The target is small nuclear ribonucleoprotein G from leotiomyceta.

Target sequence: MPQAQPELKKYLEKRVLVQLNGSRKVLGVLRGYDVYLNIVLEDAVEERSGGERIPIGMVVIRGNAVVMLEALDRIAGDDKGGR

Starting antibody Fv (VH and VL, each numbered sequentially): VH: QVQLQQSGAELVKPGASVKLSCKASGYTFTKFFIYWVKQRPGQGLEWIGEIDPEGGGTNFNEKFKSKATLTVDKSSSTAYMQLSSLTSEDSAVYYCTRQNSYGYWGQGTLVTVSA VL: DIQMTQSPASLSVSVGETVTITCRASENIRIYLAWYQQKQGKSPQLLVYATYYLADGVPSRFSGSGSGTQYSLKINSLQSEDFGSYYCQHDYKNPLTFGGGTKLEIK

Co-folded model of the target and the binder:
């Protein structure tokens, strides 16, 4: 069964919260992605397991490390919570 | 450099309508929602509603649904808010903003409704 | 609609003091809370988005915290430029709503 590629185009230029394996989180501006869902975040901030938030600049995150990606900015047709 | 430039102050009579503008520059206009905020003198902030410039879809605070009409002109990168059937309760500063984690706001437009 | 209850309504403090402003949401808004500062005669300016994250150019003496329904803005070592009005706002679902504001004045 072919799997549809997630559409990340609508997230470009938006701030996203990226949950990584190992209960780590990175927040940043989505600047790029590829077909393997490797992503480039600009102005990124890493949230460590103790809650400390550390600026880490521009980072590339391997797609296989991503558990979930959530937009913090408004995007069309999206509702961040229940109605 | 992102900028939201709002139209100048308006002095209008009760019962009239006014159309406020918000010209965006420094970013791709259709990628970000524009929303409008009301602030009466000495009062807090009220969200009026939002518009998606891509398709023109809107959402409103129910309080303002019959008062405000939101539109955009993609070719000029400009958002508009029309306020109808003006009363003294509509005298306020009105802001447009690109609501997101960057915090870009227009300078505000003062509307004064006076007989 | 989600109601945002902000306290205190006003606060008189001296430069150098530490200030905490609180905001309570009538339902769970997760991380989707922002803080704004407004100087008299000026547009609101974003201080904090998504509860914890400082907007560009905001000094580190500002910090946000909270979750669920209770949120706080803390200002350490208050500076003279920090006086003005502060508002919380959720962007969890429509309609977006603001807290009633906190006026921060020089003692």
């Amino acid at each position: 069964m072919p799997q549809a590629q997630p559409e990340l185009k609508k997230y470009l230029e938006k701030r996203v919260l990226v949950q990584l394996n190992g209960s780590r989180k990175v927040l940043g501006v989505l600047r790029g992605y590829d077909v393997y869902l490797n992503i480039v975040l600009e102005d990124a901030v890493e949230e460590r397991s103790g809650g400390e938030r550390i600026p880490i600049g521009m980072v590339v995150i391997r797609g296989n490390a991503v558990v979930m990606l959530e937009a913090l900015d408004r995007i069309a047709g999206d509702d961040k919570g229940g109605r | 450099q992102v900028q939201l430039q709002q139209s100048g102050a308006e002095l209008v009579k009760p019962g009239a309508s006014v159309k406020l503008s918000c010209k965006a520059s420094g970013y791709t206009f259709t990628k970000f929602f524009i929303y409008w905020v009301k602030q009466r003198p000495g009062q807090g902030l009220e969200w009026i509603g939002e518009i998606d410039p891509e398709g023109g879809g809107t959402n409103f605070n129910e309080k303002f649904k019959s008062k405000a009409t939101l539109t955009v002109d993609k070719s000029s990168s400009t958002a508009y808010m029309q306020l109808s059937s003006l009363t003294s309760e509509d005298s306020a500063v009105y802001y447009c903003t690109r609501q997101n984690s960057y915090g870009y706001w227009g300078q505000g437009t003062l509307v004064t409704v006076s007989a | 609609d989600i109601q945002m209850t902000q306290s205190p309504a006003s606060l008189s403090v001296s430069v150098g003091e530490t200030v905490t402003i609180t905001c309570r949401a009538s339902e769970n808004i997760r991380i989707y809370l922002a803080w704004y500062q407004q100087k008299q005669g000026k547009s609101p300016q974003l201080l904090v988005y998504a509860t914890y994250y400082l907007a560009d150019g905001v000094p580190s003496r500002f910090s946000g915290s909270g979750s669920g329904t209770q949120y706080s803005l803390k200002i350490n070592s208050l500076q003279s430029e920090d006086f003005g009005s502060y508002y919380c706002q959720h962007d969890y679902k429509n309609p977006l709503t603001f807290g009633g504001g906190t006026k921060l004045e020089i003692k």

All structures and binding changes here are computed predictions, not measurements.

## Candidate 1

Q: What do VL Y49V and D91E do?

A: Predicted affinity decreases. VL Tyr49 hydrogen-bonds to target Arg15 and rests against it and Leu27, whereas valine hardly reaches either, probably the main cost. VL position 91 only grazes the target before and after.

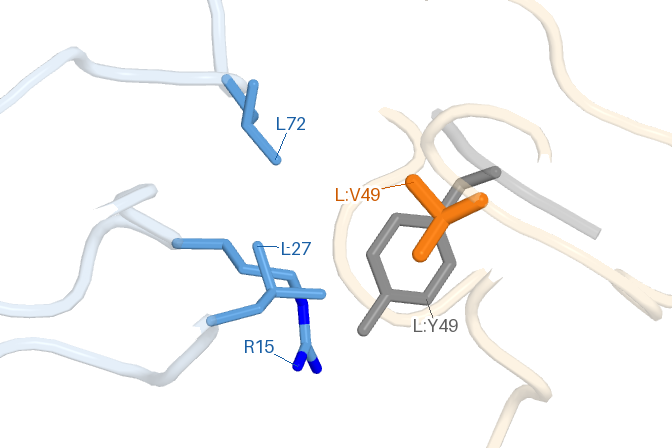
VL Y49V, with the old side chain gray, the new one orange, and target Arg15, Leu27 and Leu72 blue. The close-ups each come from a single predicted structure, whose polar contacts are dashed; some don't hold up in repeat predictions, and the text doesn't count them.

## Candidate 2

Q: How about VH F32K with E50P?

A: The predicted effect is strongly negative. No reliable pose emerges, so the new contacts are unknown. The mutations remove a ring lying against target Glu13 and Lys14, and the acid paired with target Arg74.

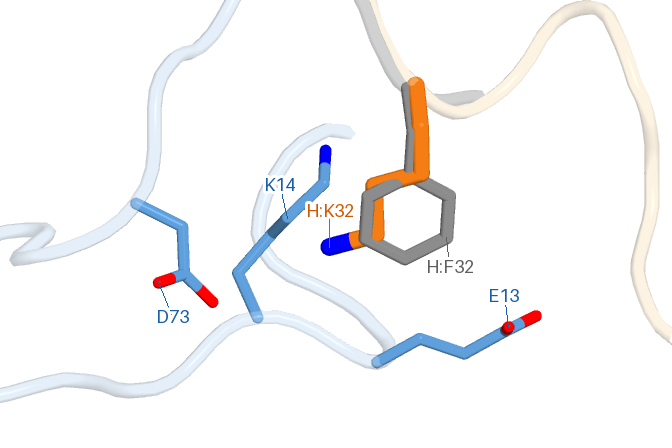
VH F32K, laid onto the earlier design's pose, with target Glu13, Lys14 and Asp73.

## Candidate 3

Q: What follows from VH N100D and Y102F?

A: Predicted affinity increases, and this becomes the working design. VH residue 100 still meets target Asp73, and the ring still covers target Arg15 and Val29, so the contacts leave the gain unexplained.

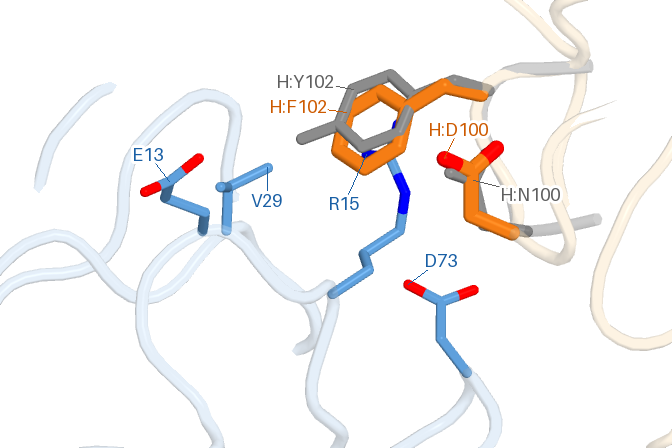
VH Y102F and N100D with target Glu13, Arg15, Val29 and Asp73.

## Candidate 4

Q: What if VH D52I joins VL Y32N, Y52F and D91S?

A: The predicted effect is negative. VL Asn32 loses tyrosine's hydrogen bond to target Glu70 and its packing against Leu72 and Arg83. The salt bridge from VL Arg30 to target Glu70 also goes. VL Phe52 and Ser91 lose contact too, while VH Ile52 stays against target Ala76.

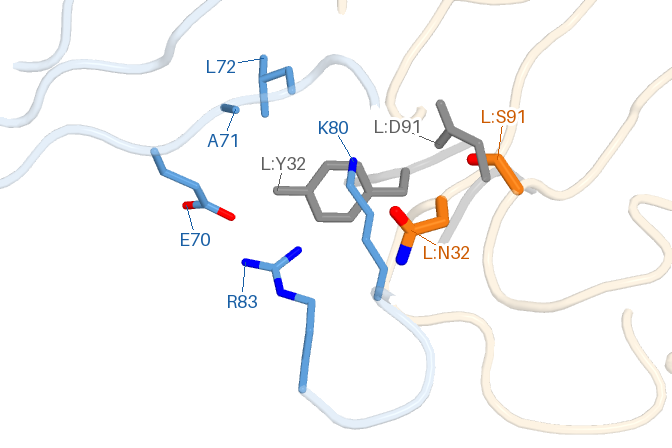
VL Y32N and D91S with target Glu70, Ala71, Leu72, Lys80 and Arg83.

## Candidate 5

Q: How do VH F32L and F102I fare?

A: Predicted affinity decreases sharply, and the binder cannot be placed with confidence. The two rings lay against target Glu13 and Lys14, and Arg15 and Val29, respectively. Hydrophobicity alone seems insufficient at one or both sites.

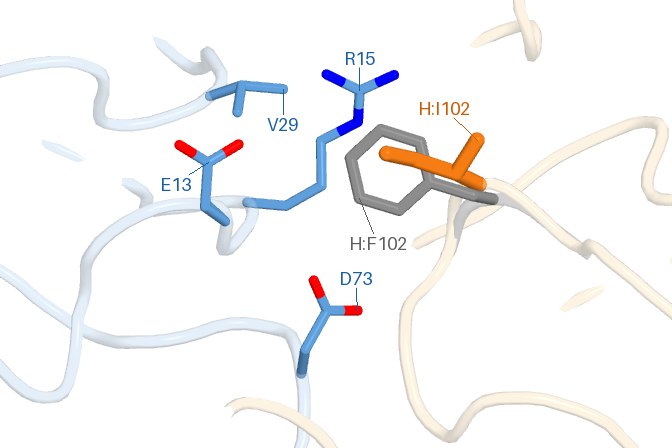
VH F102I with target Glu13, Arg15, Val29 and Asp73.

## Candidate 6

Q: What about VH S101D with VL Y32R and Y92H?

A: The predicted effect is strongly negative. VH Ser101 hydrogen-bonds to both target Arg15 and Asp73. Aspartate forms a salt bridge with the first but probably repels the second. Meanwhile, target Glu70 loses its bonds to VL positions 30 and 32.

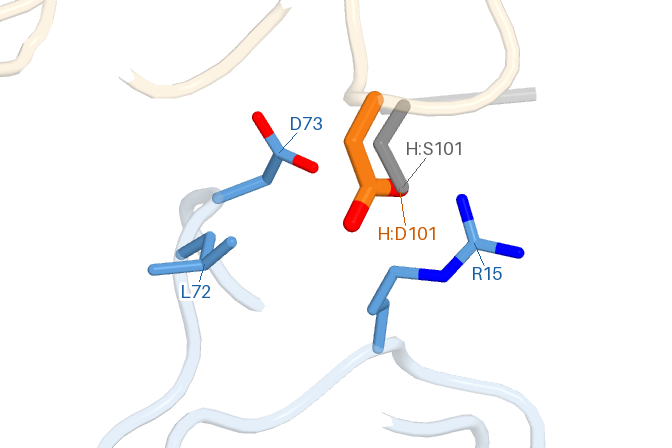
VH S101D with target Arg15, Leu72 and Asp73.

## Candidate 7

Q: Where do VH D100P and F102Y lead?

A: Predicted affinity is about unchanged, and the working design stays. Proline lets go of target Asp73, but VH Gln99 and Tyr102 now touch it. The tyrosine also bonds to target Glu13's backbone while leaving Val29. Gains and losses plausibly cancel.

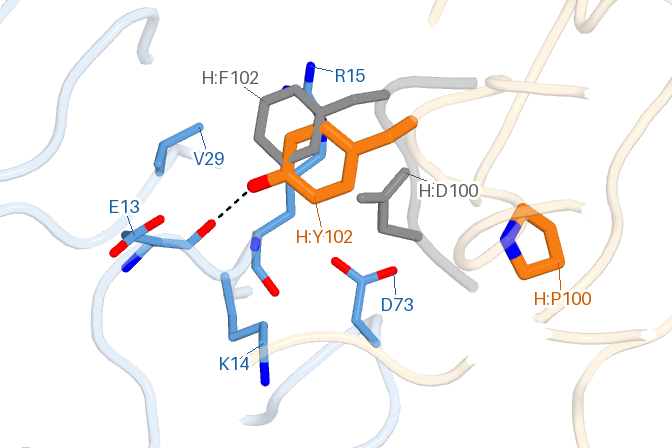
VH F102Y and D100P with target Glu13, Lys14, Arg15, Val29 and Asp73.

## Candidate 8

Q: What comes of VH S101L with VL R30G and Y32N?

A: Predicted affinity decreases greatly, with no trustworthy pose to inspect. Leucine lacks the hydroxyl that links target Arg15 and Asp73, and both VL side chains holding target Glu70 are replaced. Any of these could contribute.

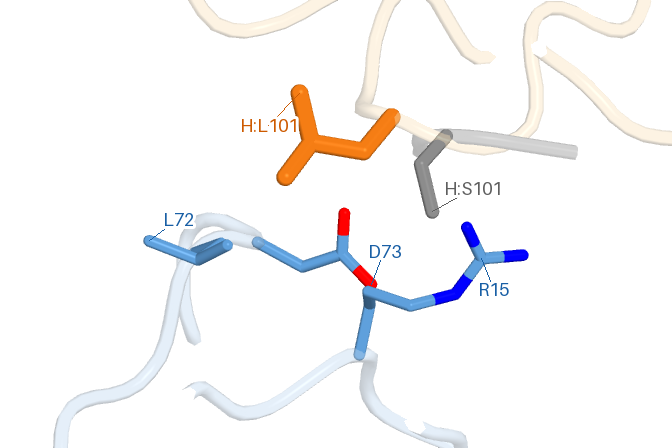
VH S101L with target Arg15, Leu72 and Asp73.

## Candidate 9

Q: What happens with VH F102I and VL Y52I?

A: The predicted effect is negative. VH Ile102 loses target Val29 and only brushes Arg15, and VL Tyr32 comes off target Leu72. VL Ile52 still leans on target Arg53, making the missing VH ring the likelier cause.

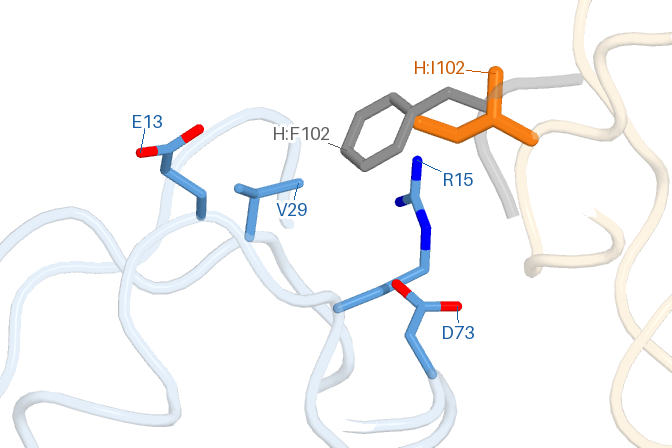
VH F102I with target Glu13, Arg15, Val29 and Asp73.

## Candidate 10

Q: And VH F102L with VL D91G and Y92V?

A: There is a large decrease in predicted affinity. Leucine merely skims target Arg15 and Val29, where phenylalanine sat closely. Neither new VL residue keeps a steady contact, and a backbone hydrogen bond with target Arg83 disappears.

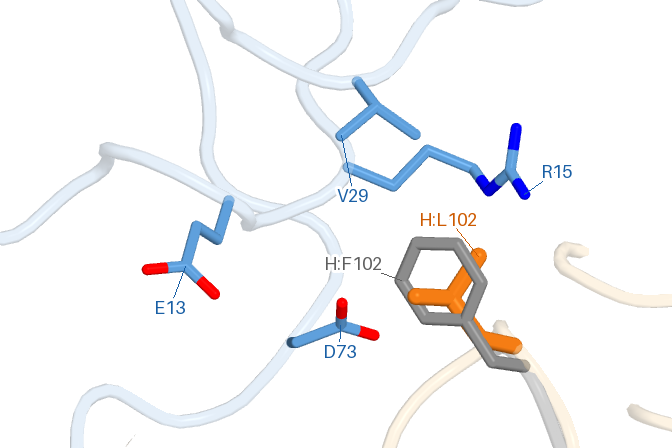
VH F102L with target Glu13, Arg15, Val29 and Asp73.

## Candidate 11

Q: How does VL D91Q do alongside VH D52G and F102G?

A: The predicted effect is strongly negative. The glycines give up packing against target Ala76, Arg15 and Val29, and VL Tyr49 and Ala50 leave target Leu72. VL Gln91 keeps the bond with target Arg83, so suspicion falls on the glycines.

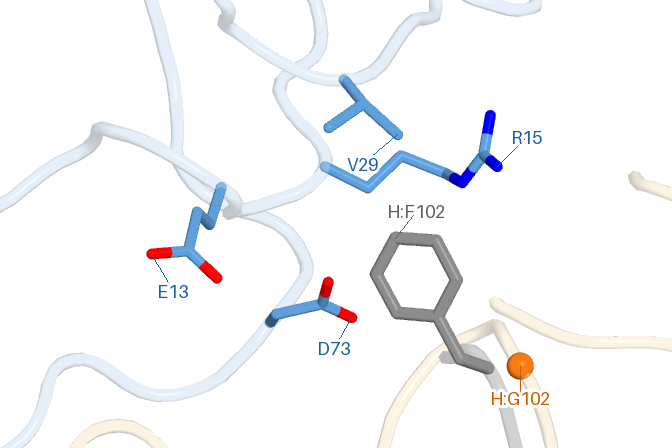
VH F102G with target Glu13, Arg15, Val29 and Asp73.

## Candidate 12

Q: What do VH F32H and G57K do with VL Y52D?

A: The predicted effect is positive, and all three enter the working design. VL Asp52 replaces simple packing against target Arg53 with a salt bridge and a backbone hydrogen bond, a plausible source of the gain. VH His32 keeps a ring against target Glu13 and Lys14, while VH Lys57 makes no lasting contact.

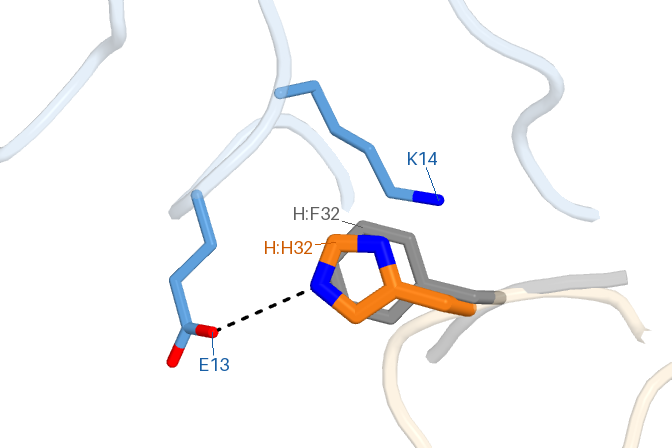
VH F32H with target Glu13 and Lys14.

## Candidate 13

Q: What if VH K31R, P53A and Q99L accompany VL D91S?

A: Predicted affinity increases, and all four are carried forward. VH Arg31 retains lysine's salt bridge to target Glu13 and also reaches Leu12. VL Ser91 trades a salt bridge with target Arg83 for packing and bonds to its backbone, while VL Asn94 engages target Lys80, Gly81 and Gly82. VH Ala53 and Leu99 have no steady contacts. No mutation earns sole credit, and D91S made no such bonds in candidate 4, so context seems to matter.

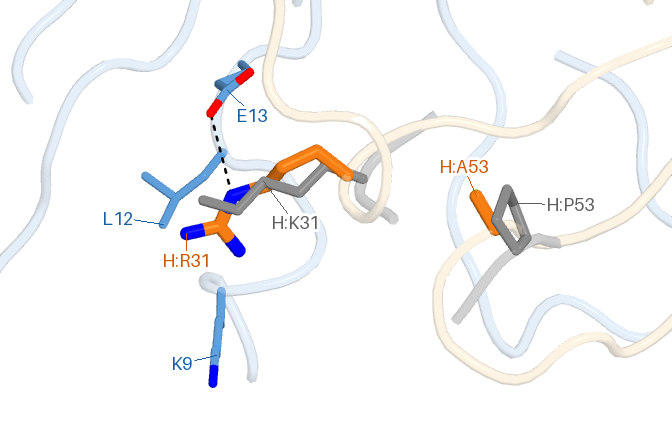
VH K31R and P53A with target Lys9, Leu12 and Glu13.

## Candidate 14

Q: How about VH T28S with VL Y32H and S91G?

A: Predicted affinity decreases. VH Ser28 preserves the hydrogen bond to target Glu13, which points to the VL mutations. Histidine loses tyrosine's hold on target Glu70, Ala71 and Leu72, glycine loses the bonds to target Arg83, and VL Arg30's salt bridge breaks again.

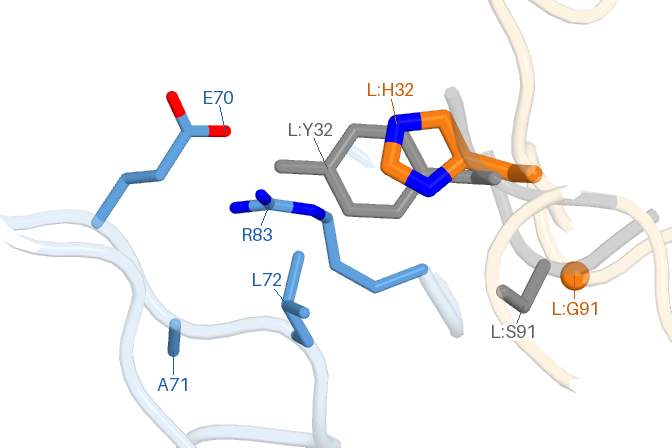
VL Y32H and S91G with target Glu70, Ala71, Leu72 and Arg83.

## Candidate 15

Q: What results from VH Y35D and VL Y53W?

A: The predicted effect is roughly neutral, and neither is kept. VH Asp35 turns packing against target Arg74 into a salt bridge. VL Trp53 adds target Val45 but forfeits a hydrogen bond to Glu47, and VL Ser91 loses its bonds to target Arg83. These exchanges appear to balance.

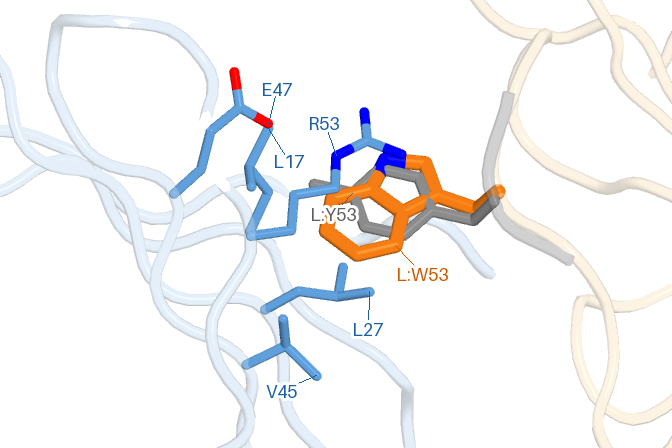
VL Y53W with target Leu17, Leu27, Val45, Glu47 and Arg53.

## Candidate 16

Q: Where do VH R31K and H32F with VL S91D lead?

A: Predicted affinity decreases steeply. With these starting residues restored, VH Lys31 lacks arginine's contact with target Leu12 and its salt bridge to Glu13. VH Phe32 cannot supply histidine's hydrogen bond to that glutamate, and VL Asp91 scarcely meets target Arg83.

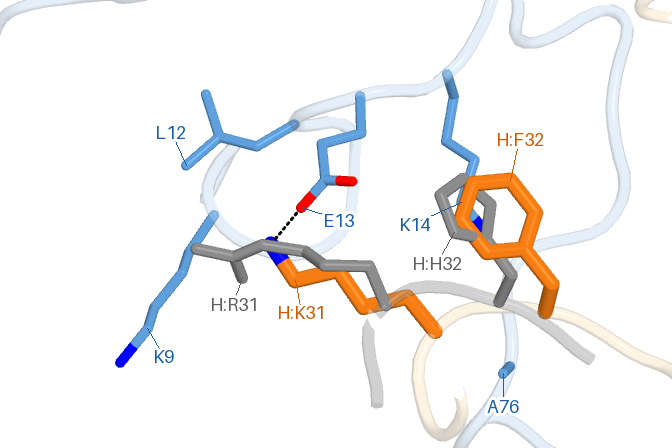
VH R31K and H32F with target Lys9, Leu12, Glu13, Lys14 and Ala76.

## What the predictions favor

The best design is candidate 13, with predicted affinity far above the start. It carries VH K31R, F32H, P53A, G57K, Q99L, N100D and Y102F, plus VL Y52D and D91S.

Final sequence: VH: QVQLQQSGAELVKPGASVKLSCKASGYTFTRHFIYWVKQRPGQGLEWIGEIDAEGGKTNFNEKFKSKATLTVDKSSSTAYMQLSSLTSEDSAVYYCTRLDSFGYWGQGTLVTVSA VL: DIQMTQSPASLSVSVGETVTITCRASENIRIYLAWYQQKQGKSPQLLVYATDYLADGVPSRFSGSGSGTQYSLKINSLQSEDFGSYYCQHSYKNPLTFGGGTKLEIK

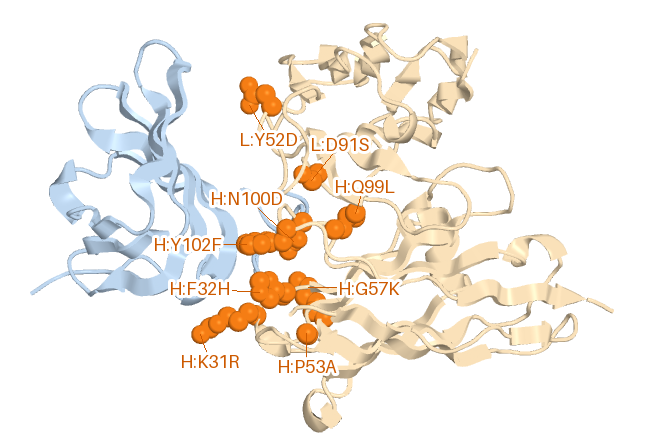
The final complex, with the target pale blue, the binder pale orange, and side chains that differ from the start as orange spheres.

Because every candidate combines mutations, preferences at single positions are inferences. In VH, the predictions favor surrounding target Glu13 with a positive charge and hydrogen-bond donors: Arg31, His32 and Thr28. They favor small, neutral VH Ser101 between target Arg15 and Asp73, an aromatic ring at VH 102 against target Arg15, and VH Glu50 opposite target Arg74.

In VL, they favor Arg30 and Tyr32 together at target Glu70, and Tyr49 reaching target Arg15. An acid at VL 52 suits target Arg53, either tyrosine or tryptophan serves at VL 53, and VL Ser91 and Asn94 offer hydrogen bonds to the backbone of the target's tail.

The predictions disfavor aliphatic residues or glycine at VH 102, lysine or leucine at VH 32, aspartate or leucine at VH 101, and every tested replacement of VL Tyr32. A new salt bridge appears most useful when it brings no like charges together and leaves existing hydrogen bonds intact.